Side-chain swaps in a minibinder against a RidA family protein

The binder covered a largely helical surface on a RidA family protein from Pseudomonadota, where a small nonpolar patch lay among acidic and basic side chains. All structures and outcomes were computed, so each change in binding is a prediction and was never measured.

Target sequence: MVRSIYAKGAAKHLNPVPNAAVHRGVLVTSGVLGKDPATGDYAPETAEQIRLAFEQLPAILAEGGAELQDVVKVDLYFADRQDRAMANVHWERLWPDPMQRPARQAHQVDLPGACRFQLVAMAVLG

Starting binder, 65 residues: SSEEEYRRLMEDLEALVAVRKSGESNANTEAERERYIERLRDWPRKNPDYSPEQLERYLRAIRRV

Helix 1 of the binder lay across target A47, A85, M86 and V89 and formed salt bridges to R51 and R93. The following loop reached target D80, Q82 and R84, and helix 2 ran past E45 and T46. Each mutant was compared with the parent, meaning the best design up to that point. Swapped positions always belong to the binder.

(1) Swapping E to I at position 14 and L to I at position 16, both in helix 1, was predicted to diminish binding. I14 rested on target V89 as the glutamate had, but I16 kept A47 and lost M86. Isoleucine branches nearer the backbone than leucine, which may have shortened its reach. Elsewhere, binder V19 gained contact with target D83, and binder D12 came near the similarly charged E48.

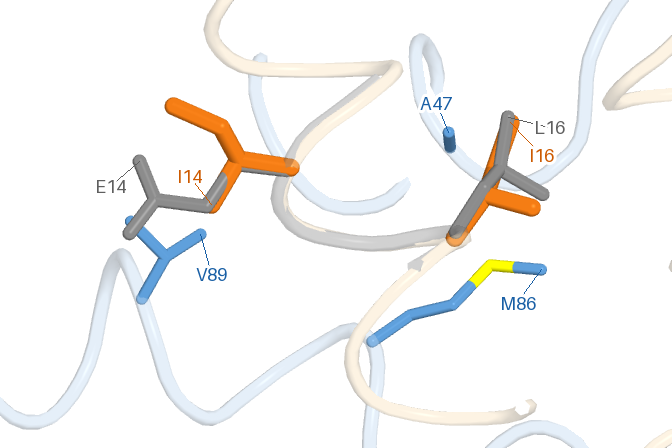
The L to I swap at position 16 and E to I swap at position 14 beside target A47, M86 and V89, with old side chains gray, new ones orange and target residues blue. Each close-up shows one of several predicted models, with close polar atoms joined by dashes; the text counts only contacts that most of the models share.

(2) E to R at position 14, with Y to F at position 36 in helix 2, came out far behind in the prediction. The parent's E14 had touched target V89, and its Y36 had leaned on target E45. The mutant could not be placed reliably, so its contacts were unknown. Either the charge reversal or the loss of a hydroxyl near an acid could have been responsible.

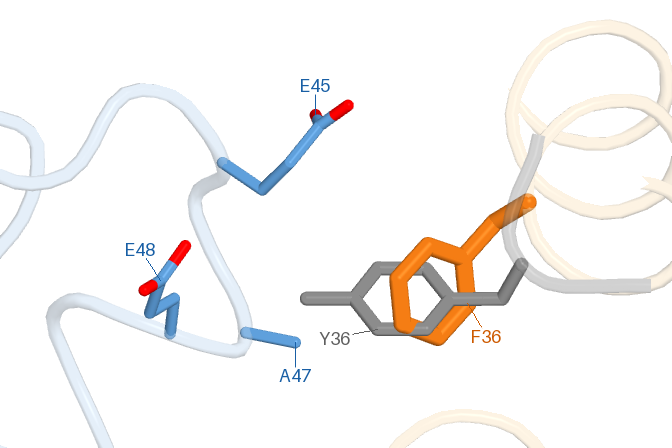
Y to F at position 36, overlaid on the parent's pose, with target E45, A47 and E48.

(3) The modelled interaction got much weaker with E to L at position 11 in helix 1 and R to L at position 35 in helix 2. Binder E11 had formed a salt bridge with target R93, hydrogen-bonded to H90 and touched V89, while binder R35 had paired with target E45. No dependable complex emerged, plausibly because leucine could replace neither charge pair.

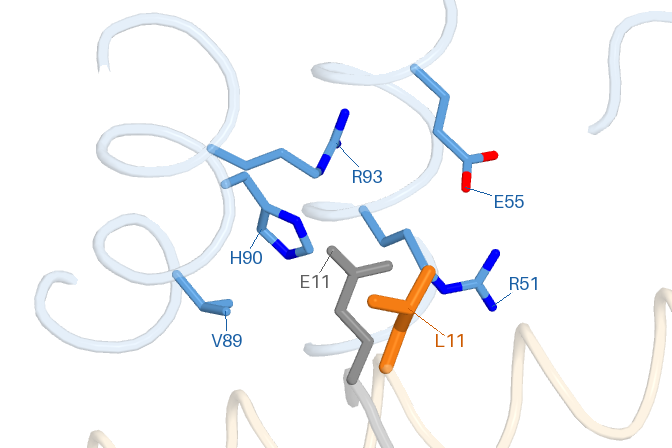
E to L at position 11, overlaid on the parent's pose, with target R51, E55, V89, H90 and R93.

(4) Three swaps, E to A at position 11, A to T at position 18 and Y to H at position 36, were expected to hurt badly. The binder's placement became uncertain. Alanine could not supply E11's bonds to target H90 and R93, threonine added a branch where A18 had met target A85, and histidine offered a smaller ring to E45. Their separate costs were unresolved.

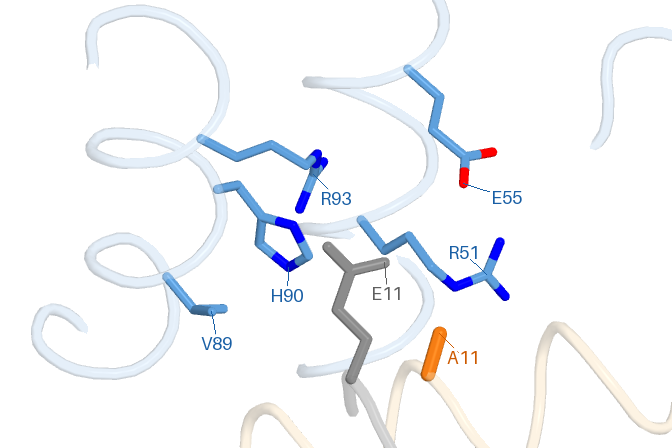
E to A at position 11, with target R51, E55, V89, H90 and R93.

(5) Changing E to D at position 24 in the loop and E to R at position 32 in helix 2 was predicted to diminish binding sharply. E24 had lain against target Q82 and paired with R84. E32, despite the nearby negative charge of target E45, had hydrogen-bonded to the backbone of T46 and A47. The mutant had no trustworthy pose, but arginine cannot accept hydrogen bonds from backbone amides, and aspartate may have fallen short of R84.

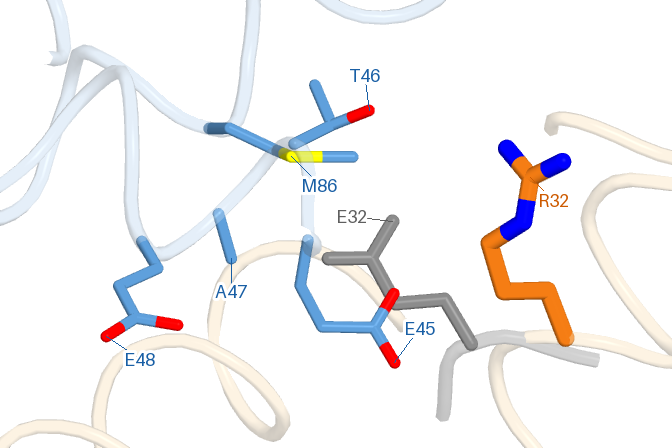
E to R at position 32, overlaid on the parent's pose, with target E45, T46, A47, E48 and M86.

(6) The mutant carrying D to E at position 12 and A to L at position 18, both in helix 1, fell well behind in the prediction. D12 had sat against target A47 and formed a salt bridge with R51, and A18 had touched A85. Both swaps added size without altering charge, so crowding was a possible cause, although no reliable structure was available to check it.

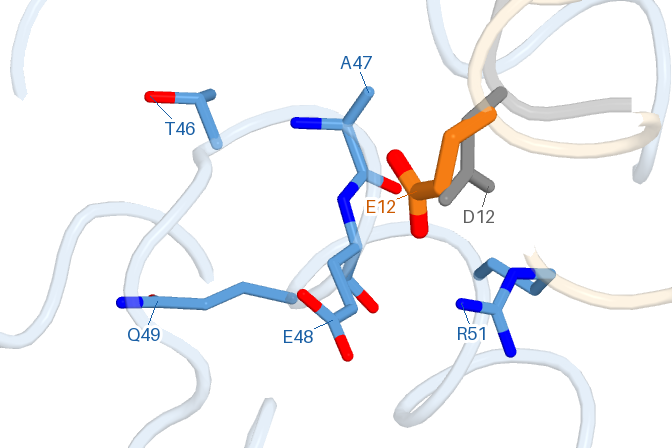
D to E at position 12, overlaid on the parent's pose, with target T46, A47, E48, Q49 and R51.

(7) D to T at position 12, together with T to R at position 29 in helix 2, greatly weakened the modelled interaction. Threonine lacked the charge with which D12 had engaged target R51, and arginine put a long, charged chain where T29 had touched the nonpolar target M86. Either might explain why the binding mode was left undefined.

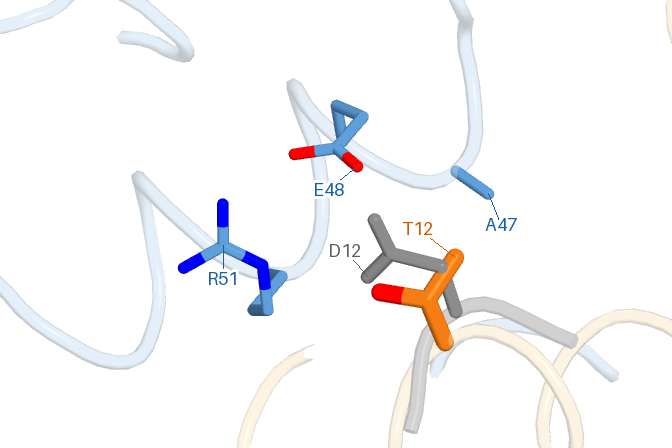
D to T at position 12, with target A47, E48 and R51.

(8) A large loss of binding was predicted for A to E at position 15 combined with L to F at position 16. These helix 1 neighbors had both rested on target M86, with L16 also covering A47. The mutant found no convincing arrangement, perhaps because an acid and a rigid ring were too bulky for that closely fitted patch.

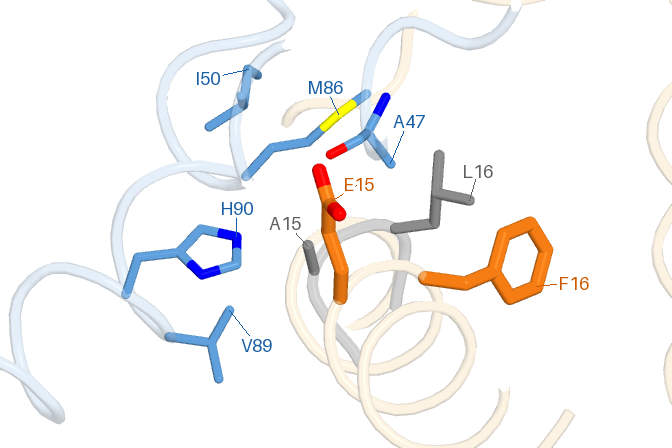
A to E at position 15 and L to F at position 16, overlaid on the parent's pose, with target A47, I50, M86, V89 and H90.

(9) E to M at position 11, E to Q at position 14 and A to M at position 15 were together expected to hurt severely. The swaps removed the partner of target R93, neutralized the residue on V89 and enlarged the one on M86. With the complex poorly determined, there was no evidence that extra nonpolar surface could make up for the salt bridge.

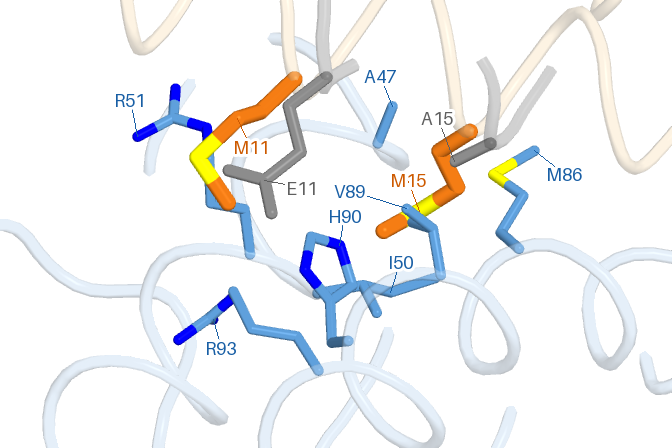
E to M at position 11 and A to M at position 15, overlaid on the parent's pose, with target A47, I50, R51, M86, V89, H90 and R93.

(10) With R to F at position 8 in helix 1 and D to K at position 12, the design came out far behind in the prediction. Binder R8 had lain against target R51 despite their shared charge. Phenylalanine removed that repulsion, but lysine introduced another in place of D12's salt bridge to R51. This may have been the greater cost, though the pose was too uncertain to tell.

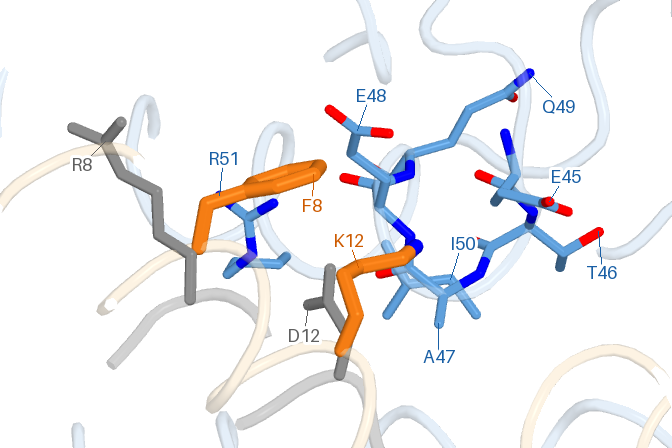
D to K at position 12 and R to F at position 8, overlaid on the parent's pose, with target E45, T46, A47, E48, Q49, I50 and R51.

(11) Swapping N to R at position 28 and W to F at position 43, both in helix 2, was predicted to boost binding. N28 had made no lasting contact, whereas R28 formed salt bridges with target D80 and D83 and lay against R116, despite that residue's positive charge. Position 43 stayed off the interface. The new charge pairs were the likeliest explanation, although neither swap was tested alone. This mutant became the parent.

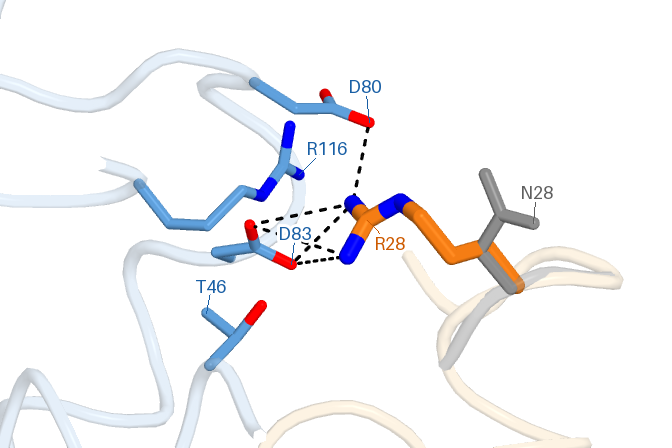
N to R at position 28, with target T46, D80, D83 and R116.

(12) The modelled interaction became far weaker after N to D at position 26 in the loop and E to Q at position 32. N26 had hydrogen-bonded to target Q82, which D26 only grazed. Q32 merely brushed target E45, T46, A47 and M86, without E32's backbone hydrogen bonds. Glutamine is a weaker acceptor than glutamate, and any relief from repulsion by E45 apparently did not offset the combined losses.

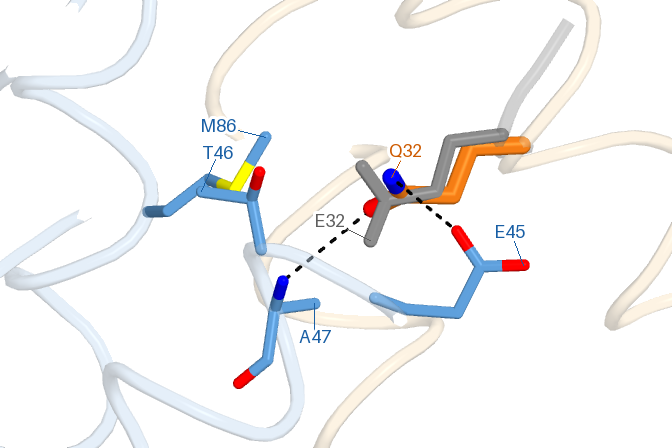
E to Q at position 32, with target E45, T46, A47 and M86.

(13) R to K at position 20 in helix 1, with T to S at position 29, was expected to help. Position 20 had no persistent contact before or after, and S29 only skimmed target D83 and M86, as T29 had in this parent. The swapped residues' contacts thus left the gain unexplained. Nearby, binder V19 gained contact with target D83 and binder N26 regained a hydrogen bond to D80, suggesting a small adjustment in fit. Both swaps passed into the new parent.

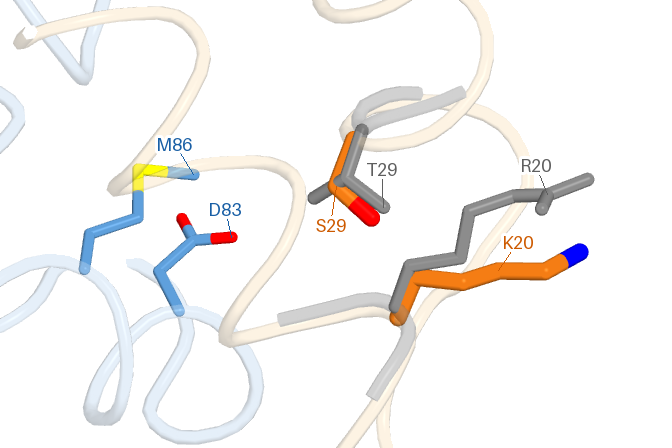
T to S at position 29 and R to K at position 20, with target D83 and M86.

(14) The combination of E to D at position 11, D to A at position 12 and E to N at position 14 was predicted to diminish binding greatly. It shortened the acid paired with target R93, removed the one paired with R51 and trimmed the side chain on V89. No credible pose remained, possibly because both salt bridges of helix 1 were compromised together.

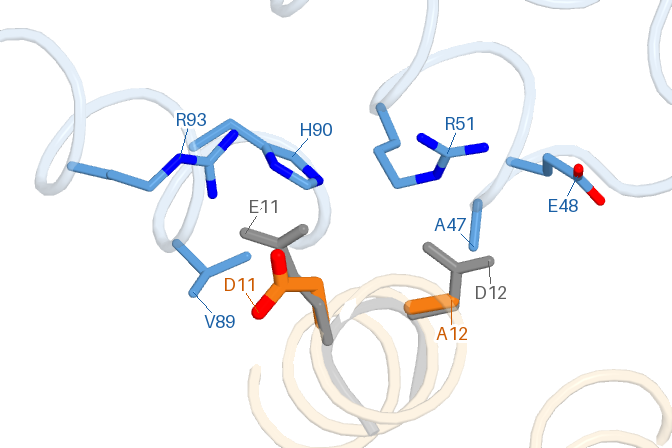
E to D at position 11 and D to A at position 12, with target A47, E48, R51, V89, H90 and R93.

(15) E to D at position 11, paired with A to W at position 15, also trailed far behind in the prediction. Aspartate kept the charge but may not have reached target R93, and tryptophan probably needed more room than A15 had occupied against M86. The model could not position this mutant with confidence.

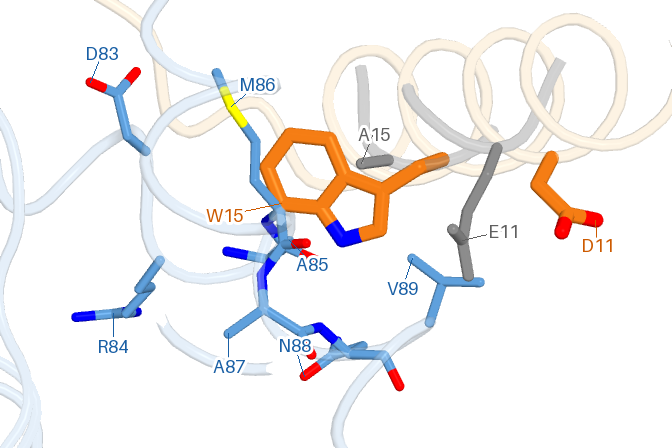
E to D at position 11 and A to W at position 15, overlaid on the parent's pose, with target D83, R84, A85, M86, A87, N88 and V89.

(16) Swapping D to S at position 12 and V to I at position 19 in helix 1 was expected to hurt considerably. Serine could not maintain the salt bridge to target R51, and isoleucine added a carbon where V19 already fitted against D83, A85 and M86. The resulting complex was too uncertain to distinguish these effects.

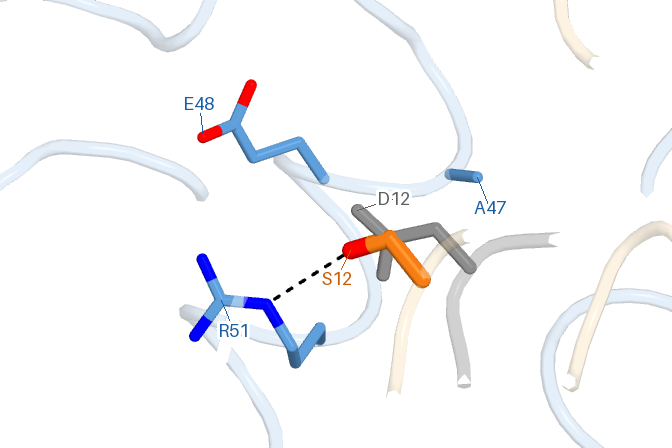
D to S at position 12, with target A47, E48 and R51.

(17) S to A at position 22 in helix 1, with L to I at position 59 and A to K at position 61 in helix 3, came out ahead in the prediction. A22 made only glancing contact with target A85, like S22 before it, and the other positions remained off the interface. The contacts did not account for the gain, although alanine may have steadied the helix. All three swaps were kept.

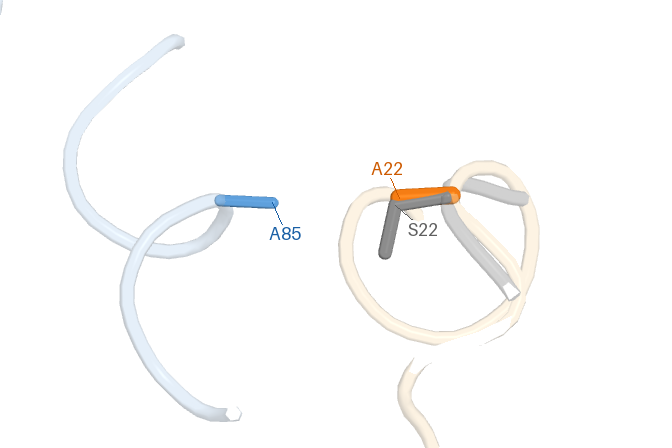
S to A at position 22, with target A85.

The best design was mutant 17, which carried K20, A22, R28, S29, F43, I59 and K61. It was predicted to bind far better than the starting design, with a confidently modelled interface in which R28 also hydrogen-bonded to target T46.

Final binder: SSEEEYRRLMEDLEALVAVKKAGESNARSEAERERYIERLRDFPRKNPDYSPEQLERYIRKIRRV

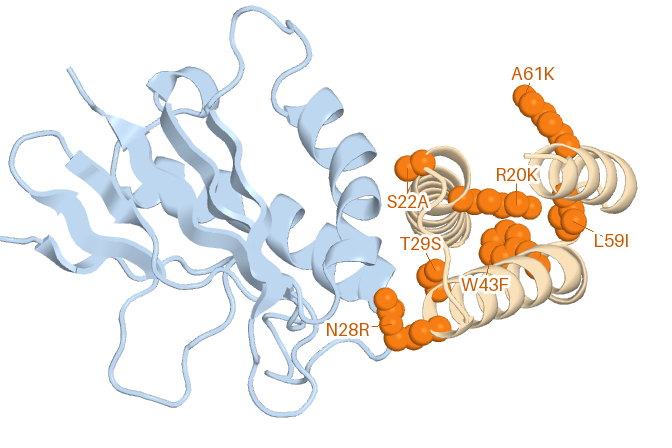
The whole final complex, with the target pale blue, the binder pale orange and side chains that differ from the start as orange spheres.

The predictions favored a compact nonpolar center on the binder: A15 and L16 against target M86, with L16 also on A47, and A18 and V19 against A85. Around it they favored acids of the original length, with binder E11 facing target R93, D12 facing R51, E24 facing R84 and E32 meeting the backbone of T46 and A47. Binder E14 on target V89, N26 bonded to D80 and Q82, and R35 and Y36 beside E45 completed the retained contacts. The clearest addition was a long, basic side chain at position 28, reaching target D80 and D83.

Because swaps always came in groups, these preferences were inferences. The predictions argued against adding bulk at positions 15, 16, 18 and 19, against resizing, neutralizing or reversing the acids, and against giving up a salt bridge or hydrogen bond to relieve a nearby like charge. They favored keeping the existing contacts and adding charge pairs at the edge of the interface.